# Substitutions in an antibody Fv against a recombinase protein

The target is a resolvase/invertase-type recombinase catalytic domain-containing protein from Oscillospiraceae.

Target sequence: MSATSLPRKRGERMAAPKRVWLYGRIDRGGTNQVLDCQMEYLRCWAKEQGWVIAGETREIRSGISPDRPGLRDVTQAAAEGWMDAVVIKSMTRLCRNYLDTYAYINRLQELGVSLVSIKDQAILTAFTICL

Starting Fv, with heavy and light chains each numbered sequentially: VH: EVQLVQSGAEVKKPGASVKVSCKASGYTFTEYMMHWVRQAPGQGLEWIGGILPLSGFTIYRRKFQGRVTMTADTSTSTVYMELSSLRSEDTAVYYCARSSKLRLDYWGQGTLVTVSS VL: DVQVTQSPSSLSASVGDRVTITCRSSQSLLASRDRQLLSWYLHKPGKAPQLLIYEASNRASGVPDRFSGSGSGTDFTLTISSLQPEDFATYYCMQSFGRPWTFGQGTKVEIK

Predicted structure:
Amino acid sequence: MSATSLPRKRGERMAAPKRVWLYGRIDRGGTNQVLDCQMEYLRCWAKEQGWVIAGETREIRSGISPDRPGLRDVTQAAAEGWMDAVVIKSMTRLCRNYLDTYAYINRLQELGVSLVSIKDQAILTAFTICL
Amino acid sequence: EVQLVQSGAEVKKPGASVKVSCKASGYTFTEYMMHWVRQAPGQGLEWIGGILPLSGFTIYRRKFQGRVTMTADTSTSTVYMELSSLRSEDTAVYYCARSSKLRLDYWGQGTLVTVSS
Amino acid sequence: DVQVTQSPSSLSASVGDRVTITCRSSQSLLASRDRQLLSWYLHKPGKAPQLLIYEASNRASGVPDRFSGSGSGTDFTLTISSLQPEDFATYYCMQSFGRPWTFGQGTKVEIK
Repeated sequence: MSATSLPRKRGERMAAPKRVWLYGRIDRGGTNQVLDCQMEYLRCWAKEQGWVIAGETREIRSGISPDRPGLRDVTQAAAEGWMDAVVIKSMTRLCRNYLDTYAYINRLQELGVSLVSIKDQAILTAFTICL
Repeated sequence: EVQLVQSGAEVKKPGASVKVSCKASGYTFTEYMMHWVRQAPGQGLEWIGGILPLSGFTIYRRKFQGRVTMTADTSTSTVYMELSSLRSEDTAVYYCARSSKLRLDYWGQGTLVTVSS
Repeated sequence: DVQVTQSPSSLSASVGDRVTITCRSSQSLLASRDRQLLSWYLHKPGKAPQLLIYEASNRASGVPDRFSGSGSGTDFTLTISSLQPEDFATYYCMQSFGRPWTFGQGTKVEIK
């Protein structure tokens, strides 16, 4: 079971299952097969955590602009209360620009939604942003 | 006041498609997800899926994936559900329902769809 | 899929009776900020379902005080403290913790 080795803490702090929204993005020029692999990676990781997948959003788009259809869908679902967290493979899946990335994370936190970035092993909250 | 008004009853033959409408009023249409729930005769309630009206993003229950299409028209504040390849077991009353914070707070009056040979 | 199971499937009661319906989930419905993602609906034939209780214990707007909900995690209860003539209906619990959203099998409340 490939998913059991990453942030699994069996026997520790078995928190209630989180409701998670999976978000995958690859740059223009990528293929649906590459994006399929990213989404499957996210699904497997969430299942290993014992988390419930509330939804998935995927897109083939440049990460330059944060104003894109996939992120708008995630934001609306967050405002509706569909998820406790958004799960991404790495921070570059959100935006290439550092400031745009933090602005979006702050928006999610205003909606009560945290970000989980698997490769960066981070859960971001309002306190983290106030550095 | 929030109101959801659905289109009238439909009678269809097996293999046909049906498209049911749900017109919303009394609230900002694009701020809330719309869902479809059905009840077959003598059965309980079954969730079919939902749509985010602004973008048209949809979530379908797996058993309906490939047969159901939900769309929204923001200019008329109307959601549509189309169910194709109808079978006799699709005979049911179909409800649209708005969700707010993961509960179905307002419902349409229901649309009876009868599939008979 | 998260399953919810209601008990009883039906019951007979008189006006004025206290009625209790239970809903059991196959897994915890506790979400962040201590929200229990379980709601209760009333459904009469030929009419639209009506939301009664959300997040396990909160009455929806316009719902009479005789309706109350309780429970947490996997076990939930709807109570009607003094049954009225208009309360004869089928009651459903619904979990919205995970996709697909699922309803209980229903509990039909009939007049004795």

All structures and binding effects here are model predictions, and experiments might show otherwise.

1. The first candidate is heavy M33V, and the predicted verdict is an impaired binder. In CDR-H1, heavy M33 rests against target W82, whereas the valine variant cannot be placed on the target with confidence. A short, branched side chain probably fails to reach the tryptophan. The starting sequence remains the working design.

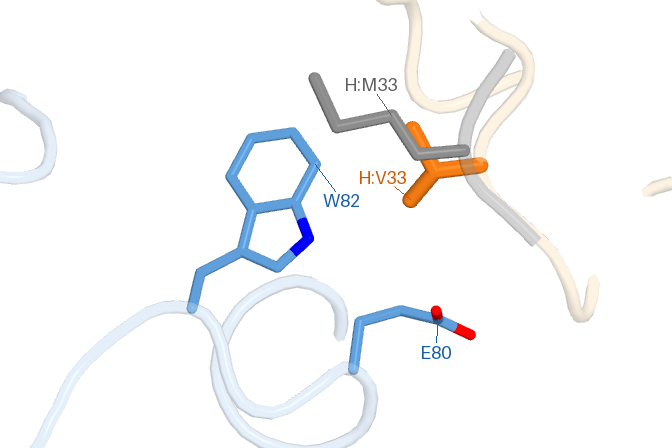
Heavy M33V beside target E80 and W82, with the old side chain gray, the new one orange and target residues blue. Here and below, any dashes link polar atoms that lie close in one sampled model; a bond that most other predictions lack is treated as absent in the text.

2. Engineered into the working design, heavy I59W is predicted to loosen binding. The CDR-H2 isoleucine packs against two target tryptophans, W21 and W82. The variant has no reliable pose, but an indole may be too bulky for this space. Isoleucine stays.

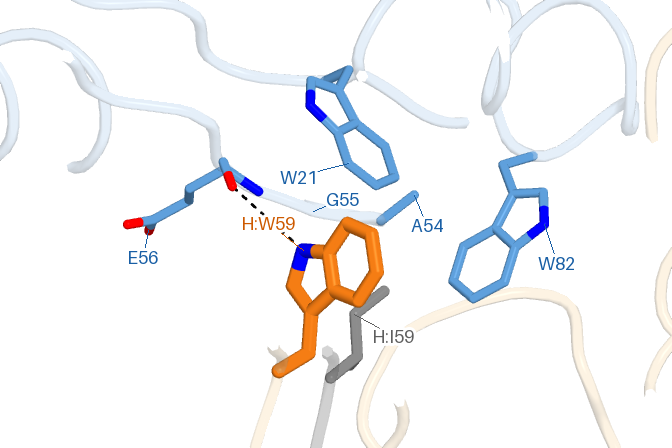
Heavy I59W with target W21, A54, G55, E56 and W82.

3. For the Fv in complex with the target, heavy S99D + light L30I is modelled as an affinity-reducing change. Heavy S99 in CDR-H3 grazes target E80, and light L30 in CDR-L1 grazes target A16 and P17. No dependable complex emerges for the variant. Repulsion between aspartate and target E80 is plausible, although the two substitutions cannot be judged separately. Neither is kept.

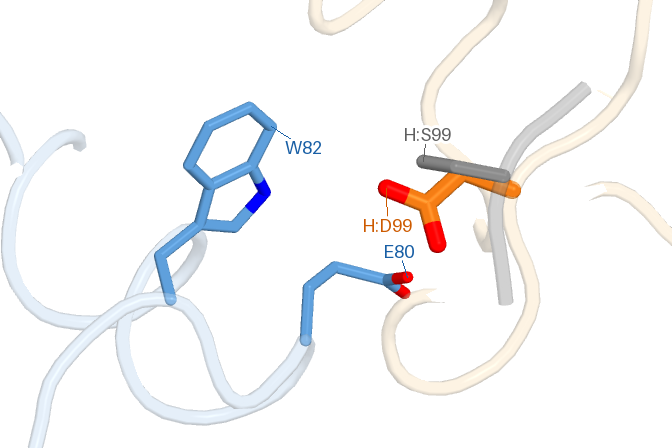
Heavy S99D with target E80 and W82.

4. With heavy F57M, engagement with the target is expected to intensify. Methionine keeps the packing that this CDR-H2 phenylalanine makes with target W21 and D73, and its flexibility may allow a better fit. Elsewhere, light R99 gains contact with target A54, while heavy K101 loses its hydrogen bond to the target A79 backbone and light A31 leaves target R19. This candidate becomes the working design.

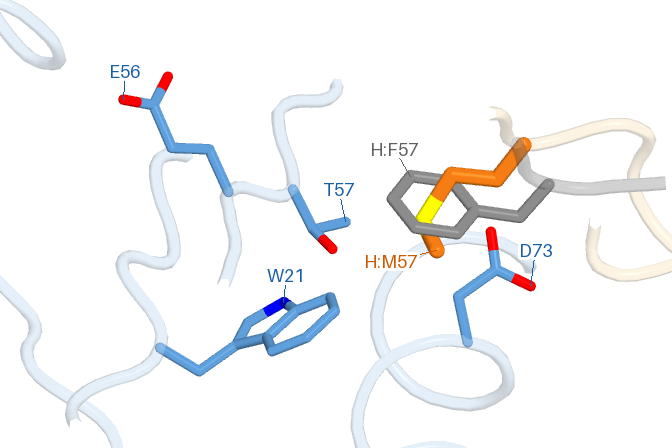
Heavy F57M with target W21, E56, T57 and D73.

5. In terms of predicted binding, heavy S55R is a step backward. The CDR-H2 serine hydrogen-bonds to target D73, and the variant's pose is uncertain. Arginine complements an aspartate in charge, but it may be too long for a site that a small hydroxyl already reaches. Serine is retained.

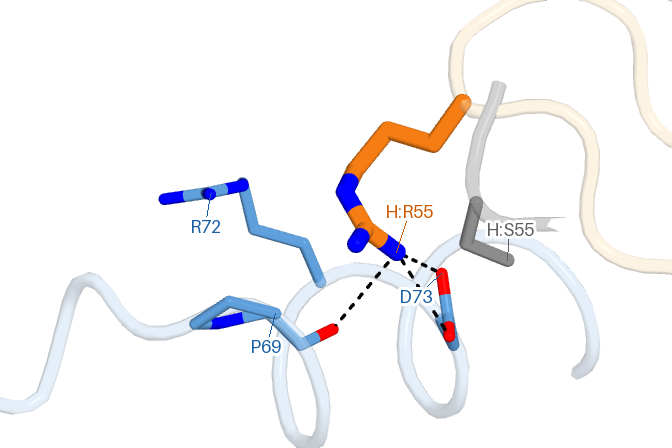
Heavy S55R with target P69, R72 and D73.

6. For heavy M33F, the computed verdict is an improved binder. Methionine packs only against target W82, while phenylalanine also covers target A77 and E80. Heavy L102 gains packing and a backbone hydrogen bond with target E80, although light S32, L37 and R99 lose packing contacts. Taken with the valine result, this suggests that the position rewards reach and a broad nonpolar surface. The substitution is carried forward.

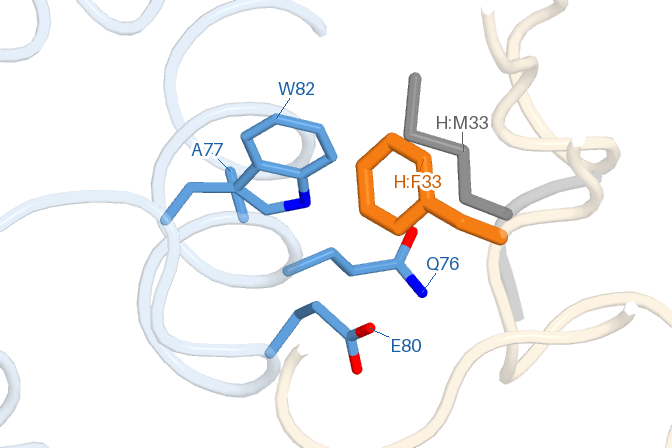
Heavy M33F with target Q76, A77, E80 and W82.

7. Introduced into the working design, heavy S99Y is predicted to loosen binding greatly. The serine now hydrogen-bonds to target E80, and the tyrosine variant yields no trustworthy pose. Tyrosine also carries a hydroxyl, but at the far end of a ring that probably does not fit. Serine stays.

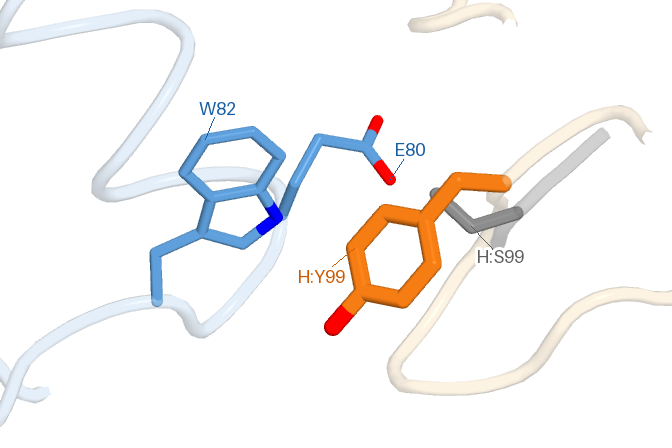
Heavy S99Y with target E80 and W82.

8. In the modelled complex, heavy M57H is a strongly affinity-reducing change. Histidine keeps methionine's contact with target W21 but loses the one with target D73. Heavy L102 also loses its backbone hydrogen bond to target E80, while heavy E31 gains one to target Q76. Since phenylalanine also trails methionine, a flexible nonpolar chain seems to suit this site better than a ring. Methionine remains.

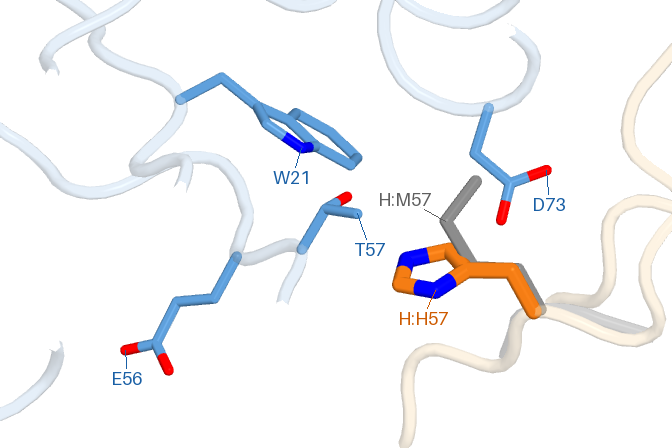
Heavy M57H with target W21, E56, T57 and D73.

9. The heavy L54I candidate's engagement with the target is expected to remain steady. This CDR-H2 leucine only brushes target Q76, and isoleucine makes no lasting contact, so there is apparently little to lose. The working design is unchanged.

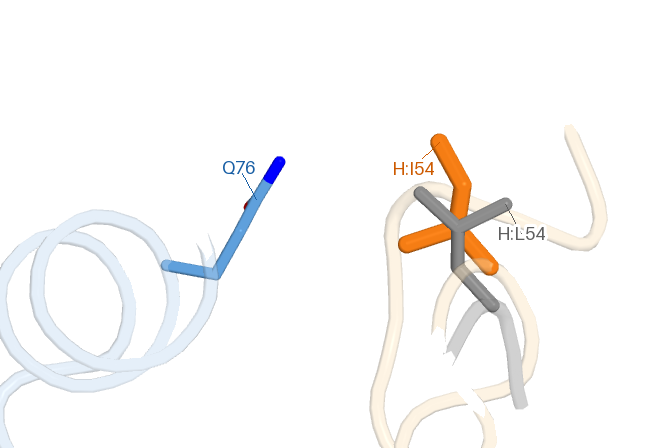
Heavy L54I with target Q76.

10. In computed binding, heavy S99V + light G98Q is a large step backward. Valine cannot make serine's side-chain hydrogen bond to target E80 and merely skims target E80 and W82. In CDR-L3, glutamine reaches target V52, where glycine has no steady contact. Despite some gains elsewhere, heavy F33 loses target A77 and E80, and heavy M57 loses target D73. The missing hydroxyl is a plausible cause, though this pair does not isolate it. Both substitutions are dropped.

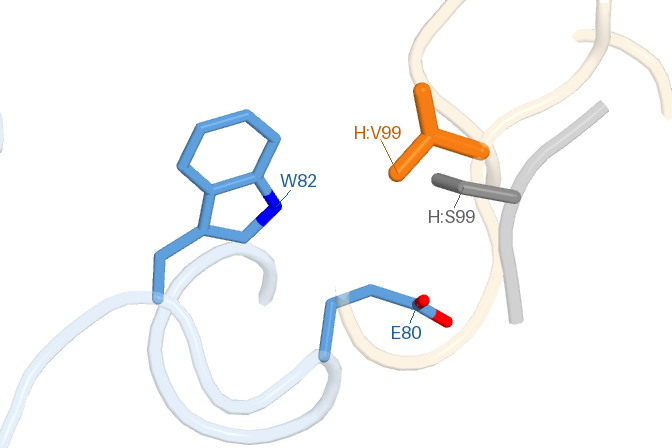
Heavy S99V with target E80 and W82.

11. The next candidate is heavy S100N, and the predicted verdict is an improved binder. Serine and asparagine alike make only glancing contact with target E80 from CDR-H3, and light S32 regains packing against target D84. The local contacts do not explain the gain. Asparagine joins the working design.

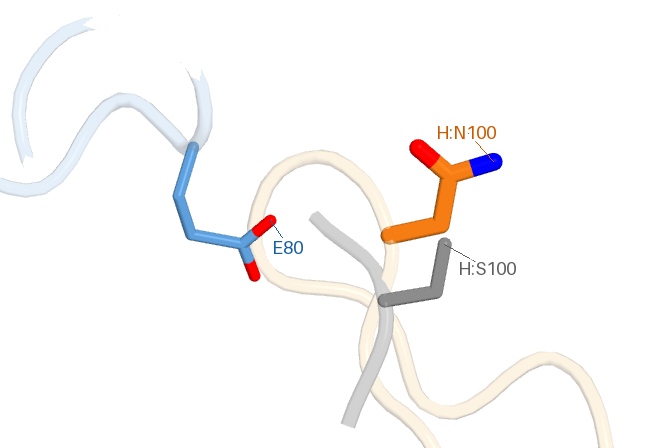
Heavy S100N with target E80.

12. Built into the working design, heavy L54E is predicted to preserve binding. Glutamate, like leucine, scarcely meets target Q76. Tolerance of both isoleucine and a charged residue suggests a position at the edge of the interface. Leucine is retained.

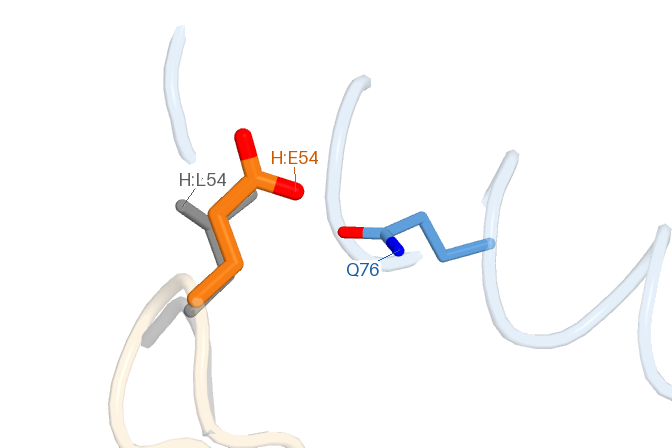
Heavy L54E with target Q76.

13. For the bound Fv, light R99I is computed to be affinity-reducing. The CDR-L3 arginine hydrogen-bonds to the target A54 backbone and lies against target W82, whereas isoleucine only packs against target A54. Light A31, L37 and F97 gain contacts, but heavy L102 loses its hold on target E80 and light S32 its packing with target D84. The site may need a hydrogen-bond donor. The substitution is not kept.

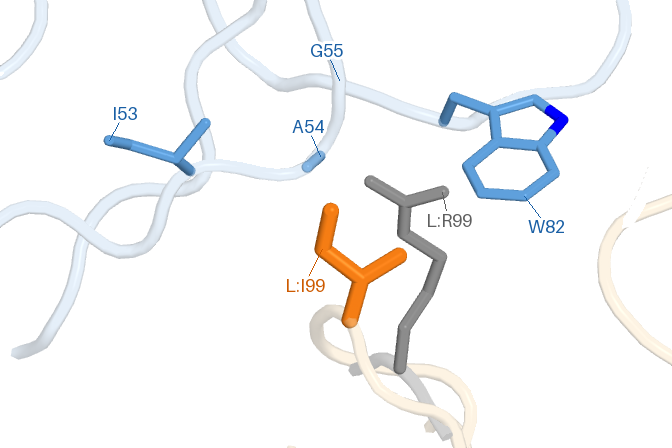
Light R99I with target I53, A54, G55 and W82.

14. With light S32N, predicted engagement holds steady. Asparagine loses the CDR-L1 serine's side-chain hydrogen bond to target D84. It keeps the backbone hydrogen bond and packing with that residue, as well as the bond to the target G112 backbone, and these apparently suffice. Serine stays.

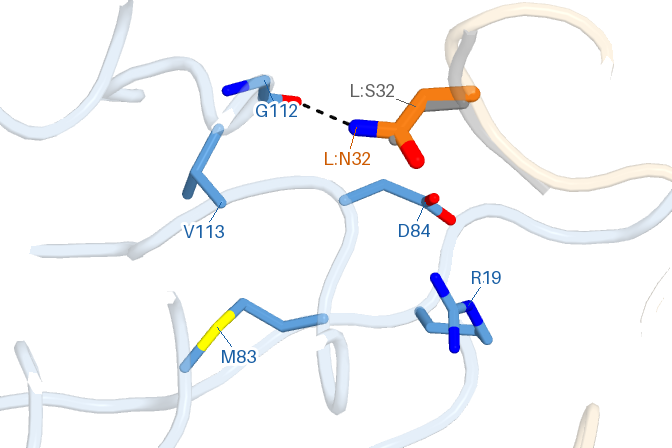
Light S32N with target R19, M83, D84, G112 and V113.

15. In terms of modelled binding, light R99N + light P100A is an improvement over the working design. Arginine's bond to the target A54 backbone and contact with target W82 give way to asparagine's bond to the target I53 backbone and packing against target A54. Neither proline nor alanine at light position 100 makes steady target contact, though removing proline may relax the loop. Heavy I59, light Q27 and light L37 gain packing with target W21, P17 and R19, respectively. The credit cannot be divided, and both substitutions are carried forward.

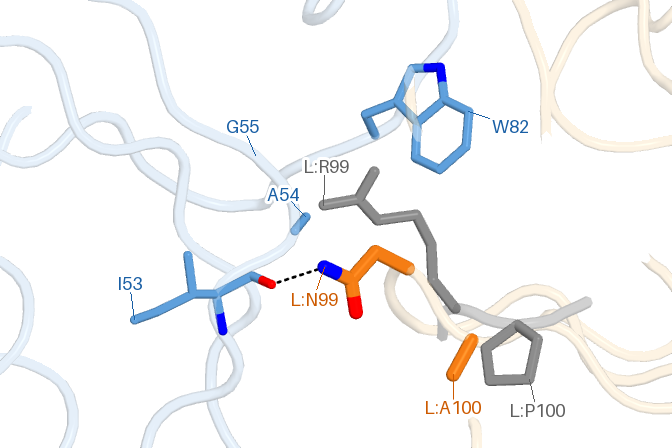
Light R99N + light P100A with target I53, A54, G55 and W82.

16. For heavy K101R, the predicted verdict is an equivalent binder. From CDR-H3, both residues hydrogen-bond to the target A79 backbone and use their own backbone to bond with target E80. Either long, basic side chain appears to serve, and lysine remains.

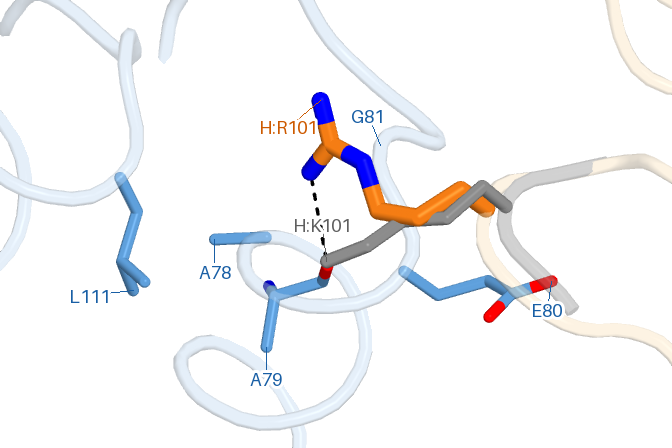
Heavy K101R with target A78, A79, E80, G81 and L111.

The best design overall is candidate 15, which carries heavy M33F + F57M + S100N and light R99N + P100A. It is predicted to bind far better than the starting Fv, and its interface is modelled with confidence.

Final sequence: VH: EVQLVQSGAEVKKPGASVKVSCKASGYTFTEYFMHWVRQAPGQGLEWIGGILPLSGMTIYRRKFQGRVTMTADTSTSTVYMELSSLRSEDTAVYYCARSNKLRLDYWGQGTLVTVSS VL: DVQVTQSPSSLSASVGDRVTITCRSSQSLLASRDRQLLSWYLHKPGKAPQLLIYEASNRASGVPDRFSGSGSGTDFTLTISSLQPEDFATYYCMQSFGNAWTFGQGTKVEIK

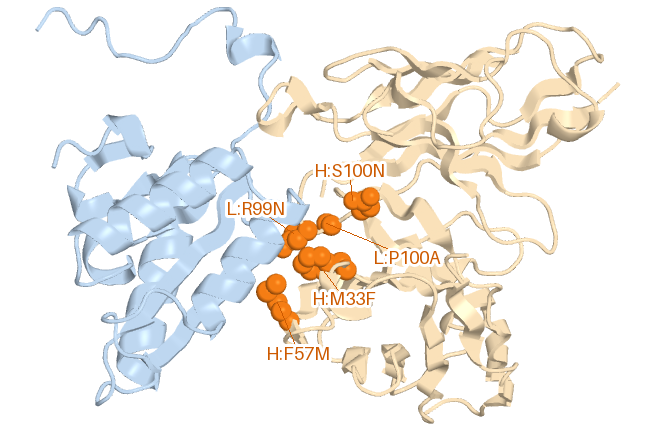
The final complex, with the target pale blue, the binder pale orange and side chains that differ from the start as orange spheres.

Against this target, the predictions favor nonpolar packing around target W82 and W21. Heavy F33, H35, I59 and L102 and light W101 surround the former, while heavy M57 and I59 meet the latter. Among the residues compared, the preferred ones are an aromatic ring at heavy 33, a flexible methionine at heavy 57 and a compact isoleucine at heavy 59.

Around this core, they favor small hydrogen-bonding side chains: serine at heavy 55 for target D73, serine at heavy 99 for target E80, and serine or asparagine at light 32 for target D84. The target backbone is well served by lysine or arginine at heavy 101 and by a donor at light 99, best as asparagine paired with light A100. Asparagine is also favored at heavy 100, for unclear reasons, while heavy 54 tolerates change.

The predictions argue against valine at heavy 33, histidine at heavy 57, isoleucine at light 99, and much larger side chains at heavy 55, 59 or 99, even when their charge or functional group looks complementary.